Mutating a minibinder against archease

The target, archease from an Elusimicrobiota bacterium (possibly a single domain of it): MKRFEVVEHTADVGILVYGKNLPELFENAPFGMFSILVEDLLEKVKPLEKIEIQVDGVDFESLLVNFLNELVFLFSARKMLFVDFKVLSLEKYFVKAEVFGEKIDPTRHKLNFEIKSATYHNLKIEKVDDTWRCQIIFDV

The starting binder, 66 residues long: MSKFERLLEEFADRFFELFEKKGSKDDEIYELFVRFLERLRSYDDDSDDVIDHAERQIENIERYYQ

Predicted complex (target, then binder):
């Protein structure tokens, strides 16, 4: 099963994320986000550092946005890239995860654009034919 | 007061005004807002990168709850 796919949006970029359950959807969402941000993510970004993420929300949509935007903060303000994402627990409405990556290295990492935030635009987490999915639109 | 703290206070005032005009309090939405502000303050700096990130997240919340 595909983890994500790129979807066209007018001025911004988006992904459609899949998972067999909600924890997998929450792992595949940041994987998709960094996969469009970094050329050849799996080849170029090494899982050298582990960072623990804990965020909450008021529904699963806001929880996912808060989770992704914590990672956007680490990218933009702390200059980190991530390649592996493990959800340790997911509750209504709290996530604990471990994310693995490294500091941005301009000699190895090529960024396609800069992600400013994950947005709520048309965001709806839904289950279709036993598969969880959601569309995420990014402000770049 | 730092630029970051002033931005958060101004955003809080806008959000409370919008929330009260709708004629009810949604305690879950209010809690999300408060927890978001606390998380932004926990970054413990007011560099341009942090301020830009905070402004973006505030705009996301405003669009979501309009």
């Amino acid at each position: 099963m595909k983890r994500f796919e790129v979807v066209e949006h007018t001025a911004d970029v988006g992904i459609l994320v899949y998972g067999k359950n909600l924890p997998e959807l929450f792992e595949n969402a940041p994987f998709g986000m960094f996969s469009i941000l970094v050329e050849d993510l799996l080849e170029k970004v090494k899982p050298l550092e582990k960072i623990e993420i804990q965020v909450d929300g008021v529904d699963f949509e806001s929880l996912l946005v808060n989770f992704l935007n914590e990672l956007v903060f680490l990218f933009s303000a702390r200059k980190m890239l991530f390649v592996d994402f493990k959800v340790l627990s997911l509750e209504k409405y709290f996530v604990k995860a471990e994310v693995f990556g490294e500091k941005i290295d301009p000699t190895r990492h090529k960024l396609n654009f800069e992600i400013k935030s994950a947005t709520y635009h048309n965001l709806k987490i839904e289950k279709v034919d036993d598969t969880w999915r959601c569309q995420i639109i990014f402000d770049v | 007061m730092s630029k970051f703290e002033r931005l958060l206070e101004e955003f809080a005032d806008r959000f409370f005004e919008l929330f009260e005009k709708k004629g009810s309090k949604d305690d879950e939405i209010y809690e999300l807002f408060v927890r978001f502000l606390e998380r932004l303050r926990s970054y413990d700096d007011d560099s341009d990168d942090v301020i830009d990130h905070a402004e973006r997240q505030i705009e996301n919340i405003e669009r979501y709850y309009q």

The site on the target includes a helical stretch from S62 to R78, a strand and loop from Q54 to D59, another from K116 to Y120, and the nearby K79 and D139. All structures and outcomes here are computed, not measured. Every mutation is made in the binder and judged against the current lead, which at first is the starting sequence, for which no reliable bound arrangement is found.

Design 1. Do E28K and R56D weaken binding? Prediction: No, they strengthen it greatly. The binder now settles into a defined position. K28, in helix 2, lies against target V58 and forms a salt bridge with target D59, while D56, in helix 3, meets target K116. Each charge reversal plausibly replaces repulsion with attraction, though their shares cannot be separated. This becomes the current lead.

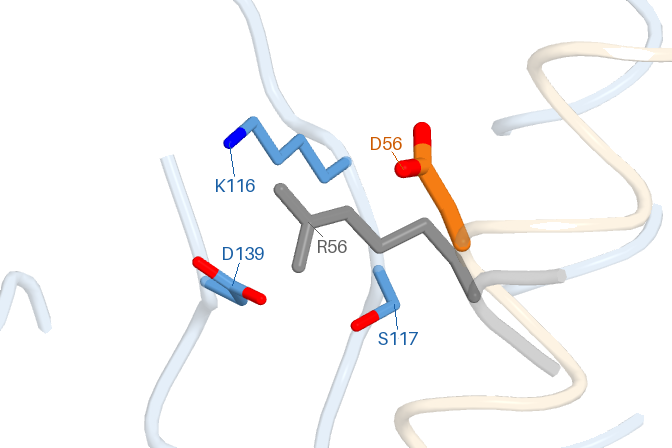
R56D near target K116, S117 and D139, with the old side chain gray, the new one orange and the target's residues blue. Dashes in these pictures mark polar contacts in a single prediction; only those that persist from model to model count as bonds in the text.

Design 2. Is R39L with D49S a gain, a loss or neutral for binding? Prediction: A large loss. In the lead, R39 in helix 2 forms a salt bridge with target E70, hydrogen-bonds to the backbone of target Q54 and touches target V55. D49 in helix 3 rests on target A77 and pairs with target K79. Neither replacement carries a charge, which may be why the binder no longer docks reliably.

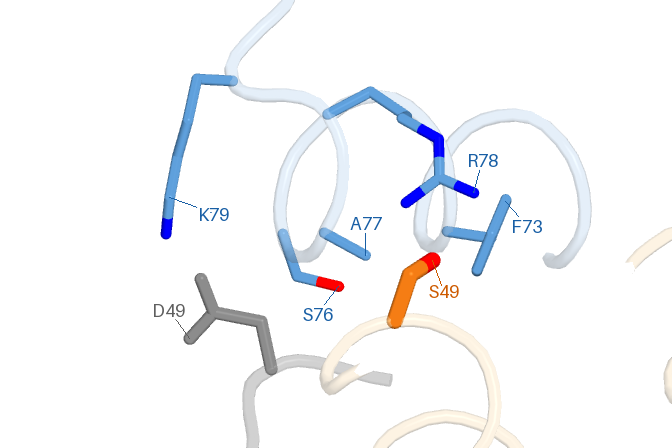
D49S overlaid on the earlier design's pose, near target A77, R78 and K79.

Design 3. Good or bad for binding: R35H, R39L and Q57E? Prediction: Very bad. The binder's position becomes uncertain. Histidine is a poor stand-in for R35 in its salt bridge with target D56, and leucine again cannot pair with target E70. Q57, in helix 3, hydrogen-bonds to target N69 and the backbone of target K116, and glutamate lacks its donor group. Any of these could contribute.

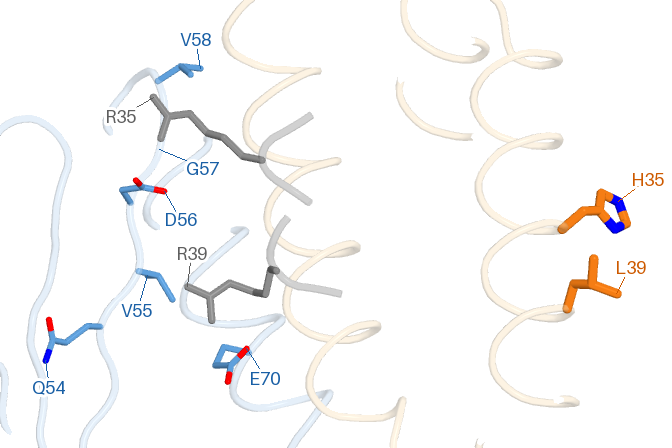
R35H and R39L overlaid on the earlier design's pose, near target Q54, D56 and E70.

Design 4. Is the binder worse than the current lead after E31V, H53F and D56N? Prediction: No, it binds better. V31 in helix 2 keeps the contact with target V58, now with a nonpolar side chain. F53 in helix 3 covers target V72 and F73, as histidine does, and also reaches target N69. N56 stays against target K116. A better match to the hydrophobic patches is a reasonable explanation, but no mutation is isolated. All three enter the lead.

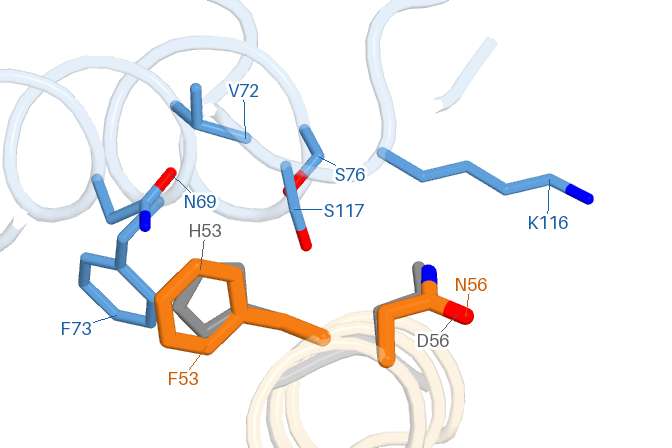
H53F and D56N near target N69, V72, F73 and K116.

Design 5. Would you say R35Q with D49Y improves on the current lead? Prediction: No, it is a step backward. Q35 keeps a hydrogen bond to the backbone of target G57 but only touches target D56, where arginine forms a salt bridge. Y49 lies along target A77 and K79 without aspartate's charge pairing. Binder Y43 gains contact with target E70, apparently too little to compensate.

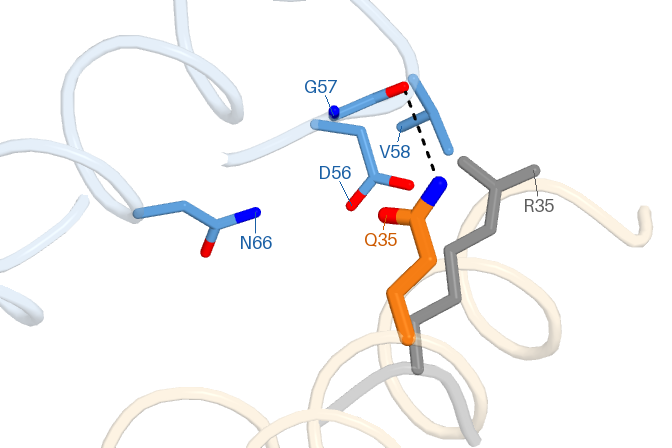
R35Q near target D56, G57 and V58.

Design 6. Are N56D, N60S and Y64H worth making? Prediction: Not for binding, as little change is expected. In helix 3, N60 nestles against target S117 and Y120 and hydrogen-bonds to the backbone of target A118. Serine instead bonds to target S117. D56 still meets target K116, H64 still meets target Y120, and binder Y43 gains contact with target E70. Gains and losses may cancel, and the lead stays.

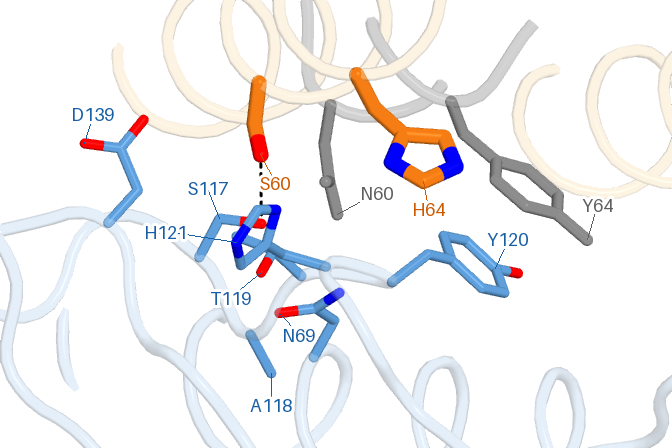
N60S and Y64H near target S117, A118 and Y120.

Design 7. Does N60L weaken binding? Prediction: Yes, it does. Leucine touches target T119 and Y120, but its side chain cannot hydrogen-bond to the backbone of target A118. Binder Q57 also loses its bond to target N69. This suggests that nonpolar contact does not make up for asparagine's polar one.

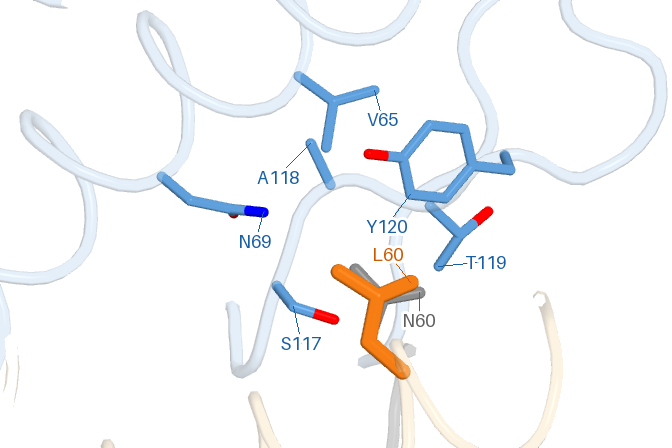
N60L near target N69, A118, T119 and Y120.

Design 8. Gain, loss or neutral for binding: Q57F? Prediction: A large loss. No dependable complex emerges. Glutamine lies against target N69 and hydrogen-bonds to it, whereas phenylalanine brings a bulky ring with no donor or acceptor. The position seems to need a side chain that fits among polar groups and can bond with them.

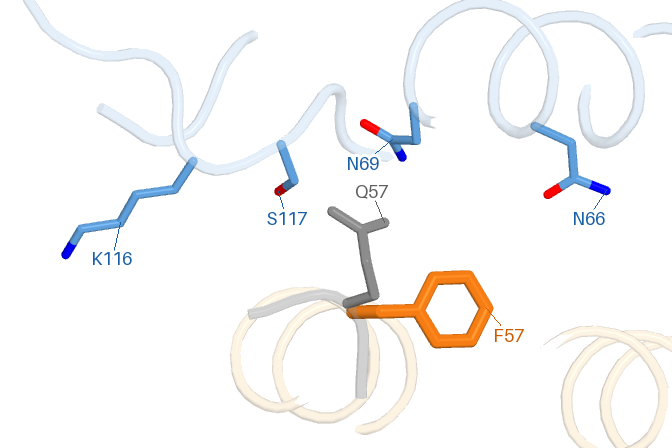
Q57F near target N66, N69 and K116.

Design 9. Is Y43W good or bad for binding? Prediction: Bad. Y43, in helix 2, sets its ring against target F73 and hydrogen-bonds to target E70. Tryptophan keeps the aromatic contact but loses the bond, presumably because its ring NH sits differently from tyrosine's hydroxyl.

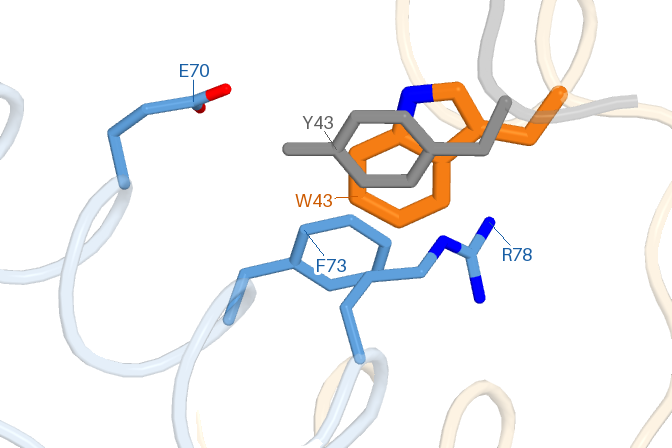
Y43W near target E70, F73 and R78.

Design 10. Do L32M, V50I and N56Y leave a worse binder than the current lead? Prediction: Yes, it binds far worse. In the lead, L32 in helix 2 fits against target V58 and S62, V50 in helix 3 against target F73, and N56 against target K116. All three replacements are longer or bulkier, and the binder loses its defined placement. Crowding is possible, but the culprit is unknown.

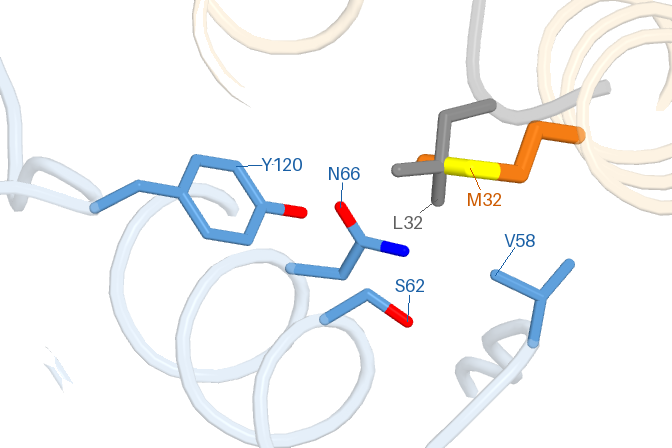
L32M near target V58, S62 and Y120.

Design 11. Could you tell me whether R35Q alone improves on the current lead? Prediction: Yes, it is an improvement. Glutamine lies against target D56 and G57, giving up arginine's salt bridge and backbone hydrogen bond, while binder Y43 gains contact with target E70. These contacts do not readily explain the gain. The result does point to D49Y as the liability in design 5. R35Q joins the lead.

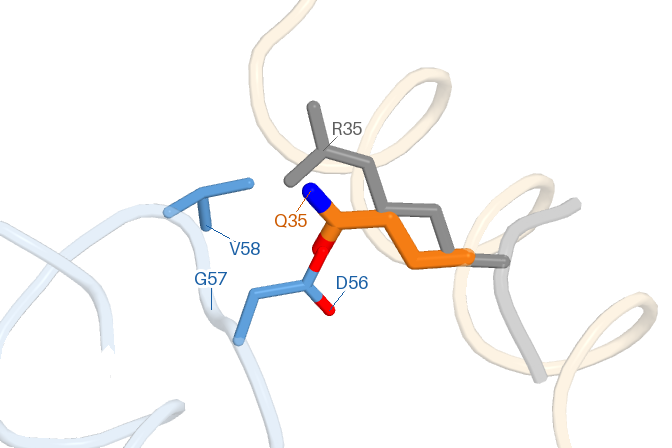
R35Q near target D56, G57 and V58.

Design 12. What about E59D, N60S and Y64H: worth it? Prediction: Probably not, as binding is expected to fall sharply. Shortening E59, in helix 3, takes a negative charge away from target D139, which sounds helpful. But S60 only grazes target S117, A118 and T119, without the backbone bond, and binder L32 loses touch with target Y120, although H64 keeps it. A looser hold on this loop may be the cause.

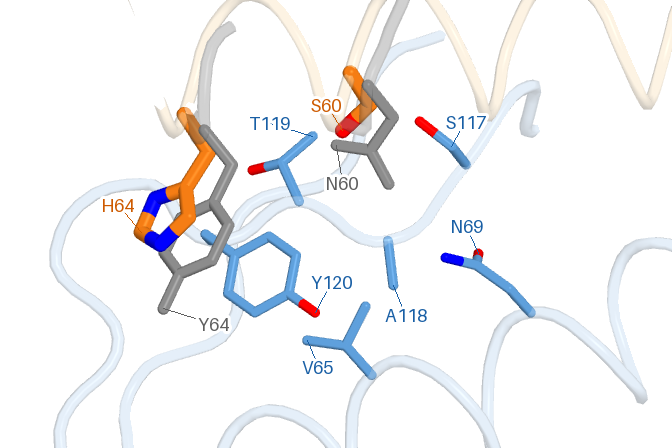
N60S and Y64H near target S117, A118, T119 and Y120.

Design 13. Does N60S by itself weaken binding? Prediction: Yes, it does. Serine hydrogen-bonds to target S117 but gives up the bond to target A118 and the contact with target Y120, which binder L32 also loses. Taken with N60L, this suggests that asparagine offers a useful combination of reach and polarity.

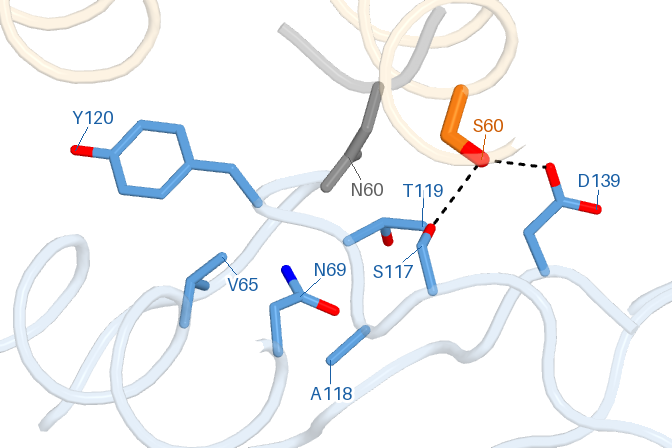
N60S near target S117, A118 and Y120.

Design 14. Does Y43F count as a gain, a loss or neutral for binding? Prediction: A large loss. Only a hydroxyl is removed. The ring still rests on target F73, but both the hydrogen bond and the contact with target E70 vanish. Tryptophan loses that bond too, making it the likeliest reason tyrosine is preferred.

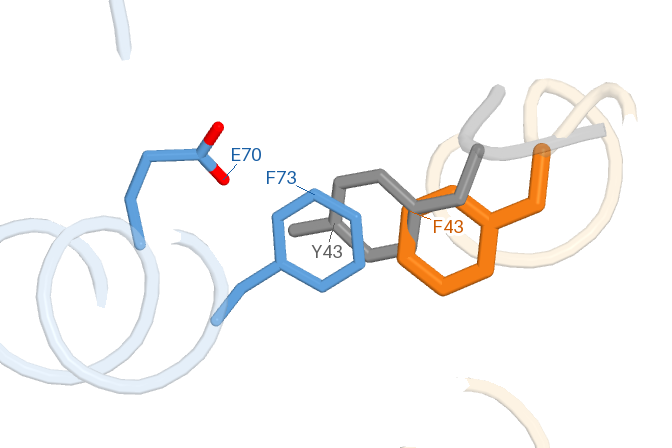
Y43F near target E70 and F73.

Design 15. Good or bad for binding: K3R, N56D and N60S? Prediction: Bad. Position 3, in helix 1, has no lasting target contact either way, and D56 stays by target K116. S60 trades the bond to target A118 for one to target D139. Binder Y64 leaves target Y120 for target T119 and D12, binder Q35 bonds to target N66, and binder L32 comes off target V58. The new polar contacts apparently do not repay those lost.

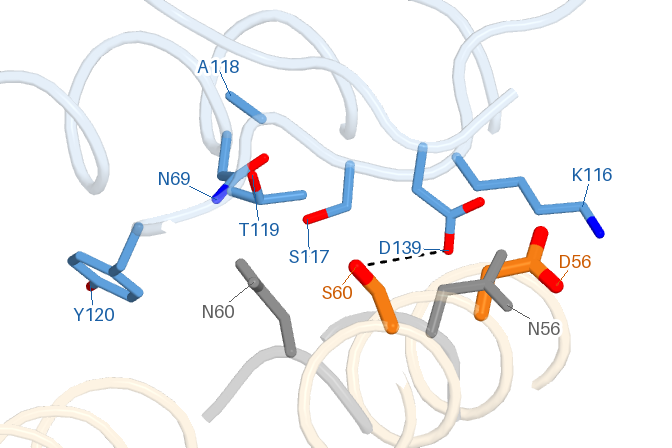
N60S and N56D near target K116, A118 and D139.

Design 16. Is the binder worse than the current lead with I58A, N60S and Y64Q? Prediction: No, it binds about the same. Position 58, in helix 3, makes no consistent target contact. S60 hydrogen-bonds to target S117 and D139, while Q64 touches target T119 and bonds to the backbone of target Y120. Binder K28 and I29 reach target Y120, binder Q35 bonds to target N66, and binder L32 leaves target V58. The rearrangement may offset the cost of N60S, but the lead is unchanged.

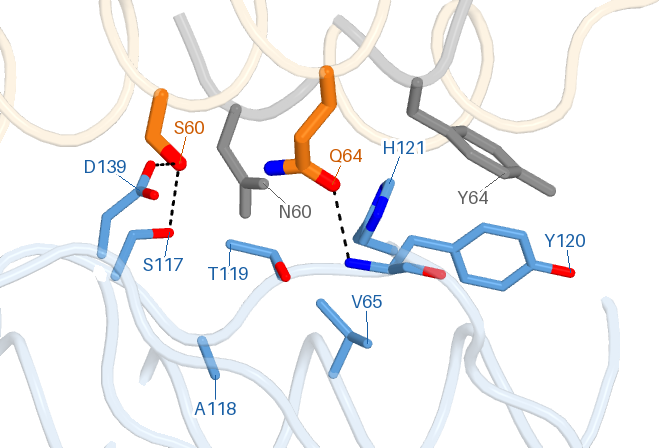
N60S and Y64Q near target S117, T119, Y120 and D139.

Design 17. Would you expect D52E, I61F and Y64Q to improve on the current lead? Prediction: No, the two are roughly equal. Positions 52 and 61, in helix 3, do not steadily engage the target before or after, and Q64 takes over tyrosine's contact with target Y120. Binder L32 loses target Y120 and binder Q57 loses its backbone bond to target K116, at no evident net cost. The lead stays.

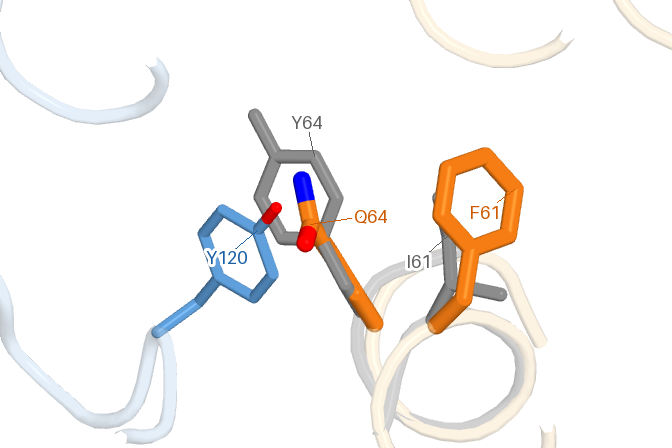
Y64Q and I61F, with target Y120.

Design 18. Is N56D on its own worth making? Prediction: Probably not, as a steep drop in binding is expected. Asparagine rests against target K116, and with aspartate no trustworthy complex is found. The contacts do not explain this: an acid should suit a lysine, and D56 sits there in designs 1, 6 and 15. Its effect seems to depend on the rest of the binder.

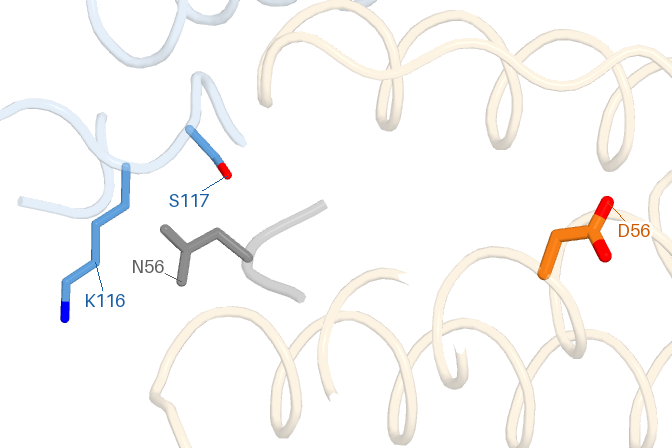
N56D overlaid on the earlier design's pose, near target K116 and S117.

Design 19. Do V50W and Y64L weaken binding? Prediction: Yes, greatly. The binder has no settled position. In the lead, V50 fits against target F73 and Y64 against target Y120. Tryptophan may be too large for valine's place, and leucine removes an aromatic contact. Since position 64 accepts other residues in designs 6, 16 and 17, V50W is the stronger suspect, though it is not tested alone.

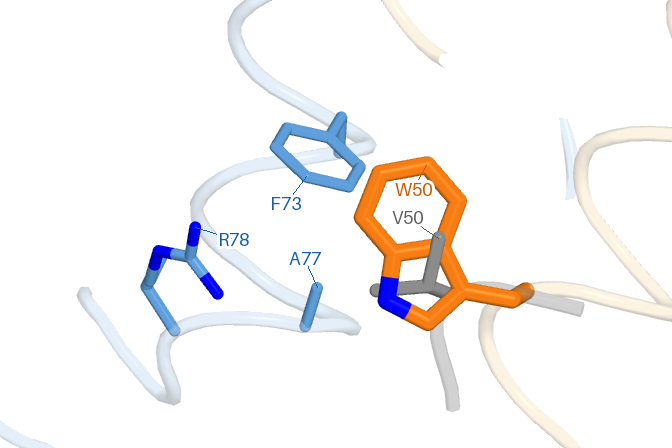
V50W near target F73, A77 and R78.

The best design overall is design 11, carrying E28K, E31V, R35Q, H53F and R56N. It has a confidently modelled interface and is predicted to bind far better than the start.

Its sequence: MSKFERLLEEFADRFFELFEKKGSKDDKIYVLFVQFLERLRSYDDDSDDVIDFAENQIENIERYYQ

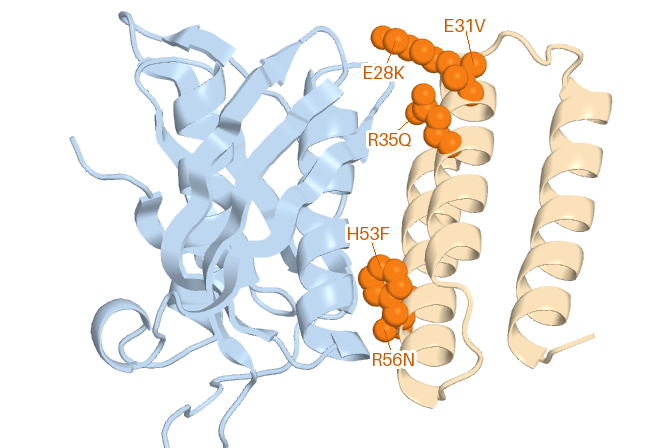
The final complex, with the target pale blue, the binder pale orange and the side chains that differ from the start as orange spheres.

What does this target want from a binder? The predictions favor hydrophobic contacts bordered by well-placed polar groups, presented by helices 2 and 3. Binder V31 and L32 cover target V58, while binder Y43, V50 and F53 gather around target F73. Single mutations give the clearest preferences: tyrosine at binder position 43 to bond with target E70, glutamine at 57 for target N69, asparagine at 60 for the backbone of target A118, glutamine over arginine at 35 and, in this design, asparagine over aspartate at 56.

The predictions also favor keeping the salt bridges from binder K28 to target D59, binder R39 to target E70 and binder D49 to target K79, although that evidence comes from combined mutations. Binder D45 pairs with target R78 but is untested. Positions 52, 58, 61 and 64 look more forgiving. The changes to avoid are those that remove the hydrogen-bonding groups at 43, 57 or 60, strip the charge from 39 or 49 or, more tentatively, add bulk at 50.